# Minibinder design against a Yersinia kristensenii phage tail protein

The target is a phage tail protein from Yersinia kristensenii.

Target sequence: MNYLWSAKNSAFILDVMKSEYEKNGWDFSDARQIEDDIITEFMGEQPAGKIRATGADGLPCWLDTSRHNGY

Starting binder: MKEEKEIEELAKEIKKVFREFLKVGKELAEVEEEGNRIPIDSLIRLYAEEYLELKKEKDKKKIKKFIKRLRKQIKDFEEAKEELEEIKKR

A model of the two together, with the target as the first chain:
Amino acid sequence: MNYLWSAKNSAFILDVMKSEYEKNGWDFSDARQIEDDIITEFMGEQPAGKIRATGADGLPCWLDTSRHNGY
Amino acid sequence: MKEEKEIEELAKEIKKVFREFLKVGKELAEVEEEGNRIPIDSLIRLYAEEYLELKKEKDKKKIKKFIKRLRKQIKDFEEAKEELEEIKKR
């Protein structure tokens, strides 16, 4: 299975399901392939106290929930 | 022959229910504010993976069980959306 990353949605989707998402209201027009090592880390189990977000480079990153305080 | 027709009807039903699931999931995502509430995308993706595998297997019992699970998840999404809408209006 191939996975796509959407920086806009901060989300991973299956490439074969993209059209079904879009038919049902989702916008994944920015979804693209990224390196497998990045997929493995950020699609995997979320580290304690962290959330997945989109970094400044448009790639996945982990943020601390305490740093998410609205700054 | 009759089993093949029943599997075809289940395939139509699972497709219809999964599309409803994607739509309700989008509606819930729109009500949630930014702030990492629930990884709705990850949950939907895991269901999508199972959906694709079930289409390959054509196992009537597994398809029926998945449809039942999926309908419950849709209801849970609808309830979560309603709760968030209530909180935001107060």

All structures and effects on binding described here are computed predictions, not measurements.

1. R45->Q + E49->D + Y51->F alters the binder's second helix, where R45 packs against target Y3, F12 and M43, E49 touches M1 and L14 and hydrogen-bonds to Y3, and Y51 rests on M17. This mutant is predicted to grip the target far worse than the parent sequence (the best design so far, here the starting binder). No reliable pose emerges. The shorter aspartate may not reach target Y3, but the replacements cannot be judged separately.

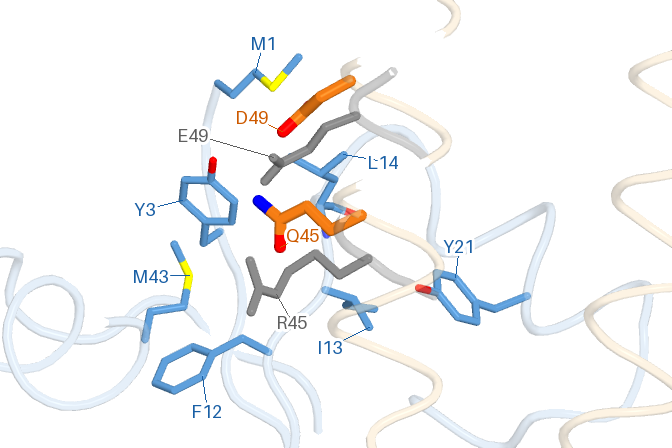
R45->Q and E49->D laid onto the parent's pose near target Y3, F12 and L14, with old side chains gray, new ones orange and target residues blue. In every panel, a dashed line is a polar contact in that particular model; only those that persist from model to model count as bonds in the text.

2. G35->L + L54->A + K60->P changes a glycine that grazes target H68 and two residues with no stable target contact. The modelled complex is likely no tighter or looser, so the parent sequence stays. None of the new residues engages the target, which probably explains the indifference, although binder K23 gains packing on target N24.

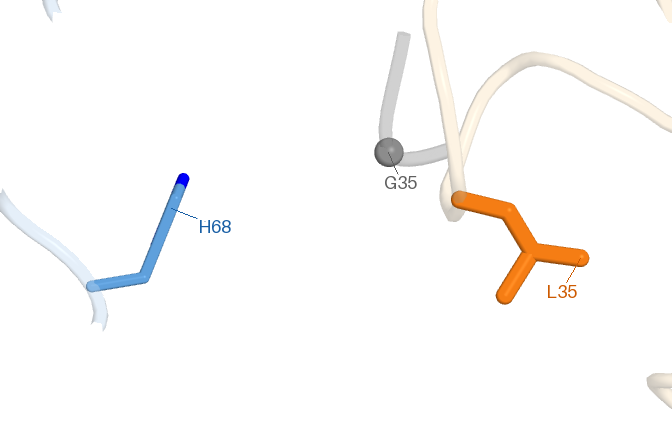
G35->L with target H68.

3. I44->A shortens a second-helix side chain that packs on target Y21 and W26. If tested, this mutant is expected to come out far behind the parent sequence. Alanine only brushes Y21, and binder E49 loses target M1. A methyl group is probably too small to cover the two aromatic rings.

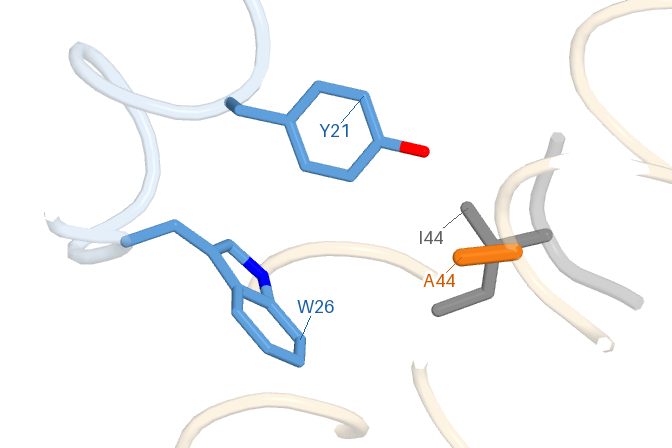
I44->A with target Y21 and W26.

4. A48->D replaces a small second-helix residue lying against target M17. Predicted binding is impaired. The aspartate touches M17 and hydrogen-bonds to Y21, but binder E49 loses target M1 and L14, and binder R45 approaches the like-charged target R52. One hydrogen bond may not repay the cost of placing a carboxylate against a largely nonpolar surface.

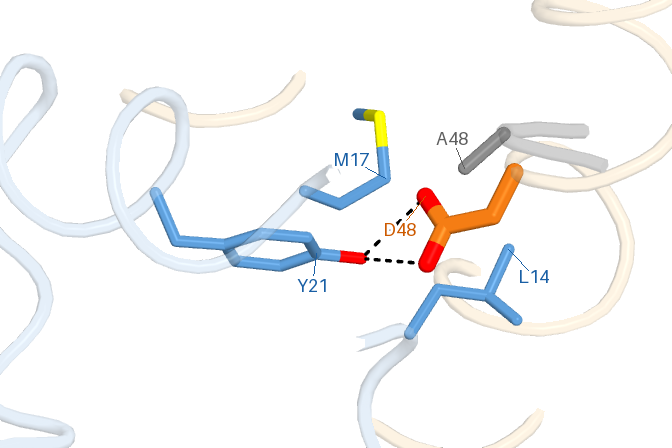
A48->D with target L14, M17 and Y21.

5. R19->F + D41->E + E53->R spans two helices. In the first, R19 forms a salt bridge with target E20, packs on N24 and lies near the like-charged K23. In the second, D41 touches target A11 and pairs with R52, while E53 skims M1. The mutant is predicted to hold the target far more weakly, and has no dependable pose. Losing the E20 salt bridge may contribute, though either other replacement could be responsible.

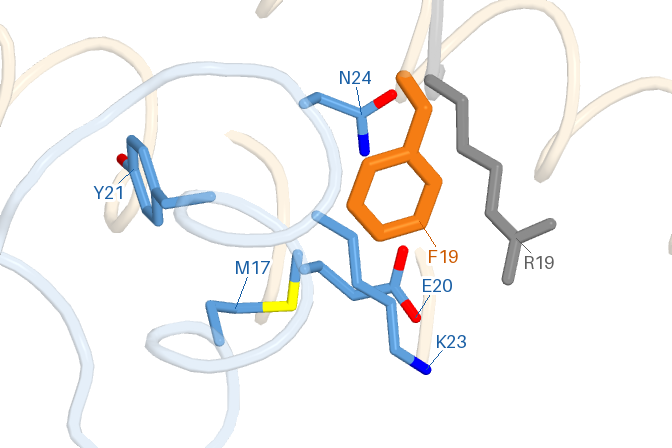
R19->F laid onto the parent's pose near target E20, K23 and N24.

6. F18->K + R19->K + G35->M replaces the ring that packs on target M17, the arginine paired with target E20, and the glycine near target H68. The complex is predicted to be much looser, with no trustworthy binding arrangement. Lysine preserves the charge at 19, so exchanging a hydrophobic ring for a charge beside M17 is a plausible, untested explanation.

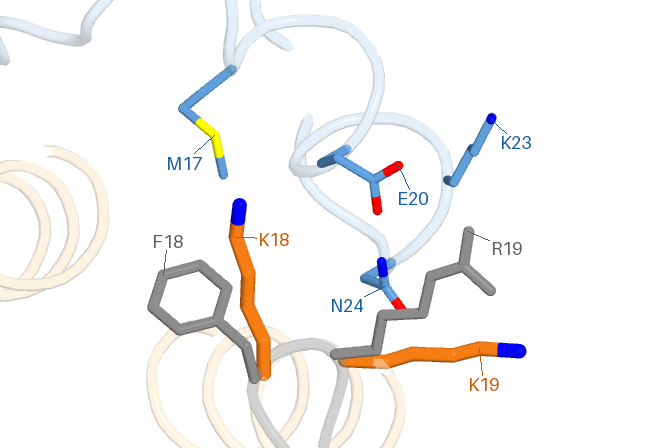
F18->K and R19->K laid onto the parent's pose near target M17, E20 and N24.

7. K23->R + E34->L + R45->N changes a first-helix lysine that just reaches target N24, a glutamate without steady contact, and the arginine on target Y3, F12 and M43. This mutant is expected to finish ahead, and becomes the parent sequence. R23 packs on target N24 and hydrogen-bonds to it, N45 keeps Y3 and bonds to the F12 backbone, and L34 makes no lasting contact. The new hydrogen bonds may outweigh packing lost by binder L22, A48 and E49, but no replacement earns the credit alone.

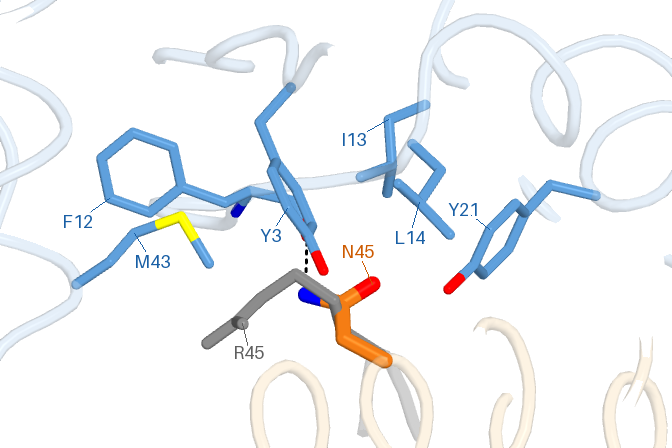
R45->N with target Y3, F12 and M43.

8. R19->F + L22->I + K26->V reworks the first helix. R19 pairs with target E20, L22 packs on E20 and Y21 and has a backbone hydrogen bond with W26, and K26 lies on G25 and W26. Binding is predicted to suffer. The pose shifts, putting F19 on target E20, Y21 and N24, I22 on Y21 and W26, and V26 on W26. Binder Y51 and K55 pick up target E20, apparently too little to offset F18 leaving target M17 and R23 leaving target N24.

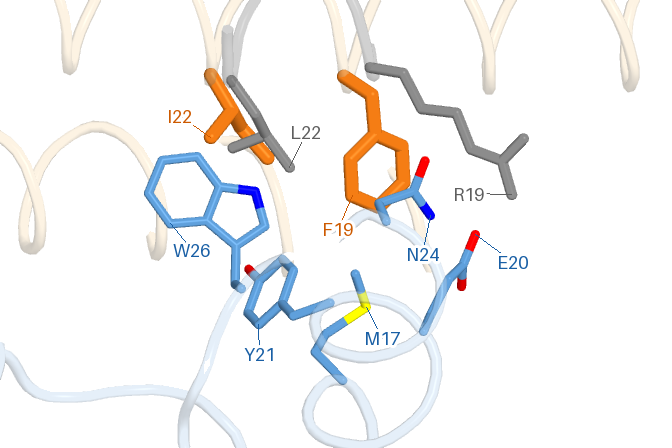
R19->F and L22->I near target E20, Y21 and W26, with the old binder laid onto the new pose.

9. A29->F + D41->N + I44->M changes two residues facing target W26: A29 in the first helix and I44, which also touches Y21. D41 contacts target A11, the F12 backbone and, through a salt bridge, R52. The predicted grip is better, and all three are carried forward. F29 covers target N9 and W26, M44 packs on W26, and N41 keeps the same partners, now hydrogen-bonding to R52. Binder L34 and I38 gain target I51, and L22 regains N24. Broader nonpolar packing may explain the shared gain, which comes without the R52 salt bridge.

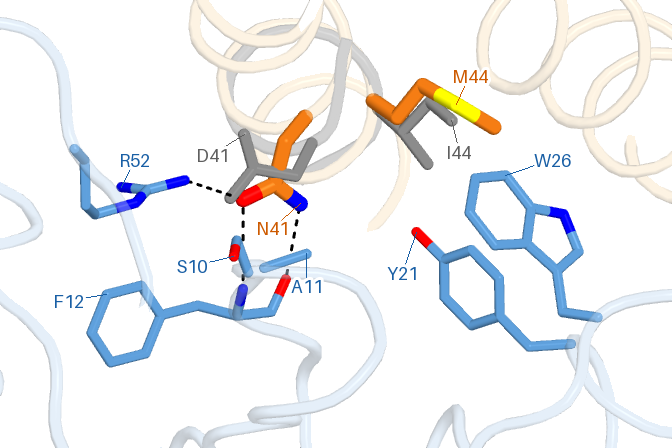
D41->N and I44->M with target A11, F12, Y21, W26 and R52.

10. S42->R lengthens a second-helix residue with no consistent target contact. The computed complex is about as tight as before, and the parent sequence is kept. The arginine hydrogen-bonds to the backbone of target G44, perhaps gaining no more than it costs to desolvate and immobilize a long side chain.

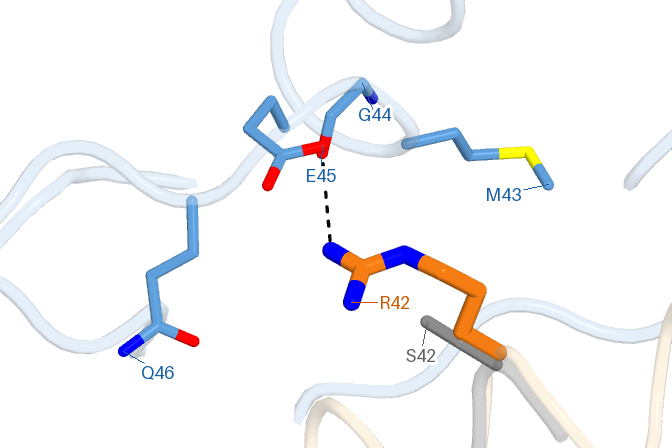
S42->R with target M43, G44 and Q46.

11. L34->H puts a more polar ring where leucine packs on target I51. It is expected to come out level with the parent sequence, so L34 stays. Histidine makes no steady contact, suggesting that packing from position 34 contributes little.

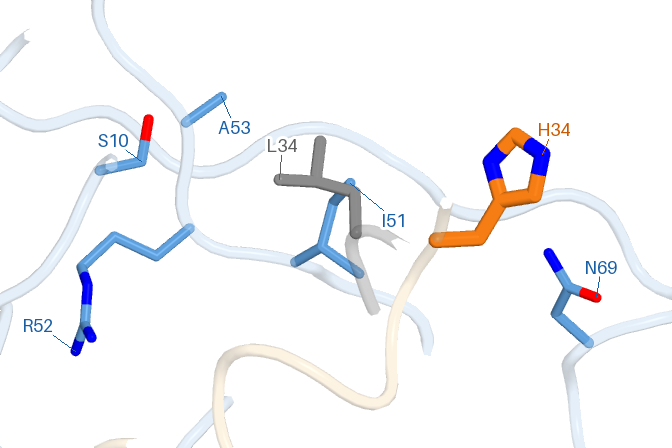
L34->H with target S10, I51 and R52.

12. K26->T + N45->W + E49->W replaces the lysine on target G25 and W26, the asparagine on Y3 and the F12 backbone, and the glutamate on M1, Y3 and L14. Predicted binding is severely impaired, and no credible pose is found. Two tryptophans a helical turn apart may crowd the surface around target Y3 while disrupting its hydrogen bonds, although the threonine could also matter.

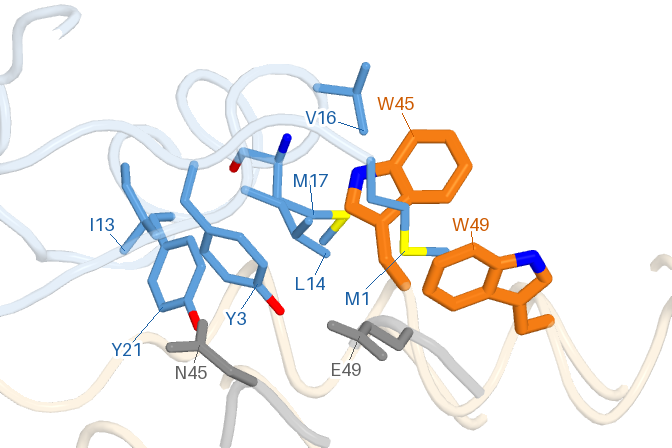
N45->W and E49->W laid onto the parent's pose near target M1, Y3 and L14.

13. F18->W + L34->V + E49->M alters the binder's contacts with target M17, with I51, and with M1, Y3 and L14, respectively. The mutant is predicted to grip far worse. W18 still packs on M17, but V34 hardly reaches I51 and M49 only grazes Y3 and L14. Since position 34 tolerates histidine, the lost hydrogen bond to target Y3 or the larger ring at 18 is the likelier cause.

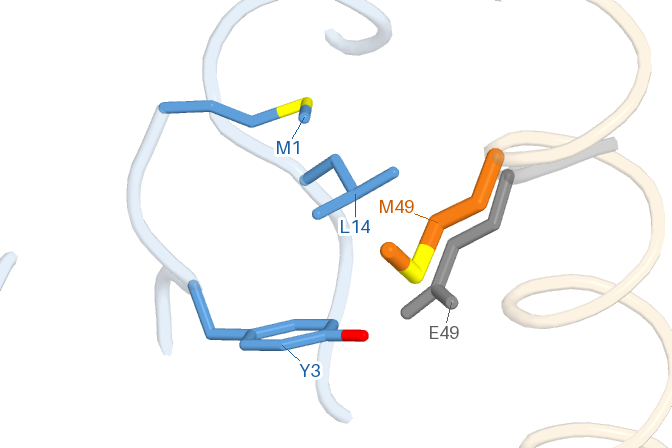
E49->M with target M1, Y3 and L14.

14. L22->V shortens the leucine that packs on target E20, Y21 and N24 and has a backbone hydrogen bond with W26. The modelled complex is likely looser. Valine loses E20 and keeps the rest. Binder F18 and M44 gain target Y21, while L34 and I38 lose I51 and I38 also loses R52. The smaller side chain may let the binder settle differently, at the expense of more distant packing.

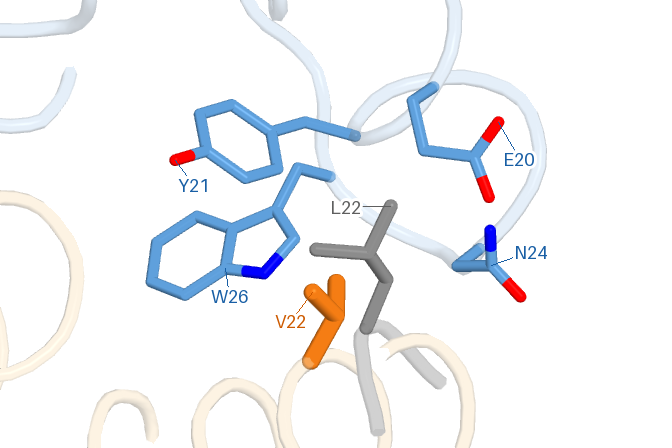
L22->V with target E20, Y21, N24 and W26.

15. R23->D reverses the charge of the residue that packs on and hydrogen-bonds to target N24. This mutant is expected to fall far behind the parent sequence. Aspartate still bonds to N24 but no longer packs on it. Despite new contacts from binder R19 and F29, R19 also loses its N24 packing, and L22 loses target E20 and the W26 backbone bond. Length or positive charge therefore seems to matter beyond the hydrogen bond itself.

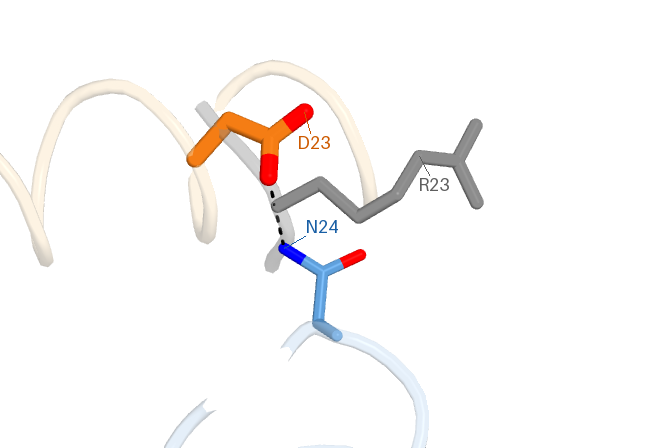
R23->D with target N24.

16. R19->T + K26->Q + N45->D changes the residues on target E20 and N24, on G25 and W26, and on Y3 and the F12 backbone. Computed binding is greatly weakened, with no reliable pose. Threonine cannot form the E20 salt bridge, and aspartate lacks asparagine's hydrogen-bond donor, so there are at least two possible causes.

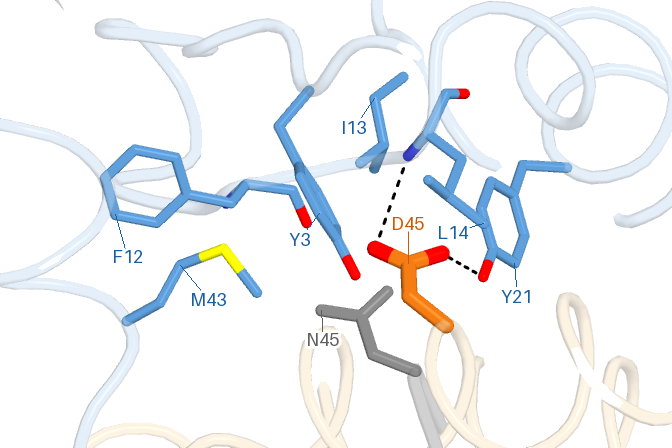
N45->D with target Y3, F12 and M43.

17. L22->F enlarges the residue set among target E20, Y21, N24 and W26. The predicted grip is worse. Phenylalanine keeps those contacts and adds M17, but binder R23 loses both its packing and its hydrogen bond with target N24. Taken with the valine mutant, this suggests that leucine's size suits the site, and that a larger ring displaces a useful neighbor.

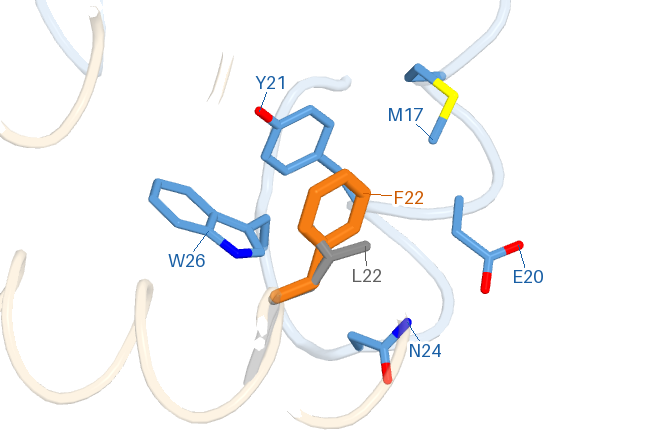
L22->F with target M17, E20, Y21, N24 and W26.

18. I38->L moves the branch point of a second-helix side chain that packs on target I51 and R52. The complex is predicted to be tighter, and this mutant becomes the parent sequence. Leucine gives up I51, keeps R52 and reaches Q46 and W62, while binder R37 gains a hydrogen bond to the target N9 backbone. Branching farther from the backbone probably fits this patch better, and leucine also generally favors helices.

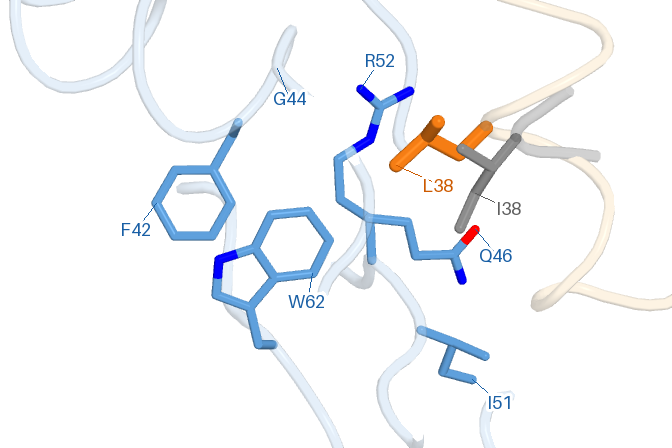
I38->L with target Q46, I51, R52 and W62.

19. R19->W + L22->F + L34->I replaces the arginine paired with target E20, the leucine on E20, Y21 and N24, and a leucine now only skimming S10, R52 and A53. The mutant is expected to come out far behind. W19 hydrogen-bonds to E20, F22 packs on M17 and Y21, and I34 remains marginal. Binder R23 again loses target N24, and L38 loses Q46. Removing the salt bridge may compound the penalty seen with F22 alone.

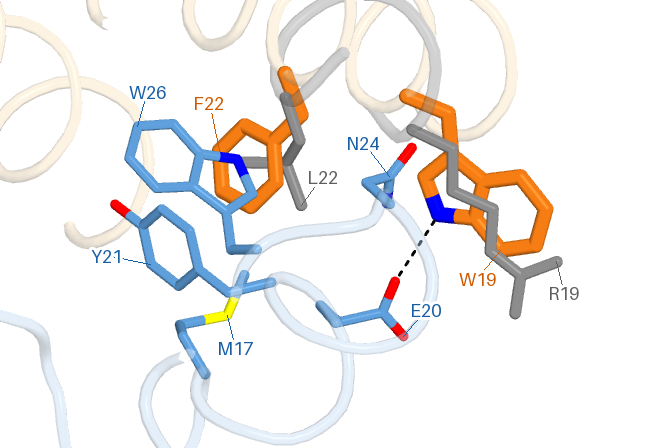
R19->W and L22->F with target M17, E20, Y21 and N24.

The best design is mutant 18, which carries K23->R + A29->F + E34->L + I38->L + D41->N + I44->M + R45->N. It is predicted to bind far better than the starting binder, with a confidently modelled interface.

Final binder: MKEEKEIEELAKEIKKVFREFLRVGKELFEVEELGNRLPINSLMNLYAEEYLELKKEKDKKKIKKFIKRLRKQIKDFEEAKEELEEIKKR

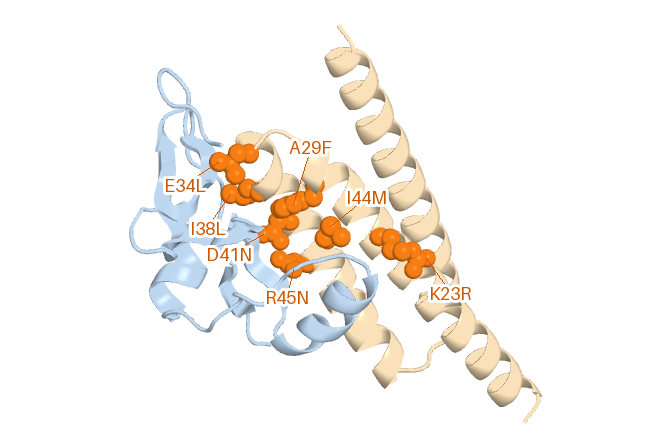
The final complex, with the target pale blue, the binder pale orange and side chains that differ from the start shown as orange spheres.

The predictions favor nonpolar cover for target M17, Y21 and W26. Binder F18, Y51 and L52 meet M17, L22 meets Y21, and K26, F29 and M44 lie against W26. Leucine does better than valine or phenylalanine at 22, and position 44 needs more bulk than alanine. Leucine is also preferred to isoleucine at 38, against target Q46, R52 and W62.

The favored polar contacts are binder R19 with target E20, R23 with N24, N41 with R52, both N41 and N45 with the F12 backbone, and E49 with Y3. Evidence for 19, 26, 29, 41, 45 and 49 comes only from combined replacements, though every mutant that replaces R19, K26 or E49 is predicted to bind worse. The predictions argue against aspartate at 23 or 48, and against extra bulk that pulls R23 off target N24. The replacements tried at 34, 35, 42, 54 and 60 suggest that those positions have little to offer.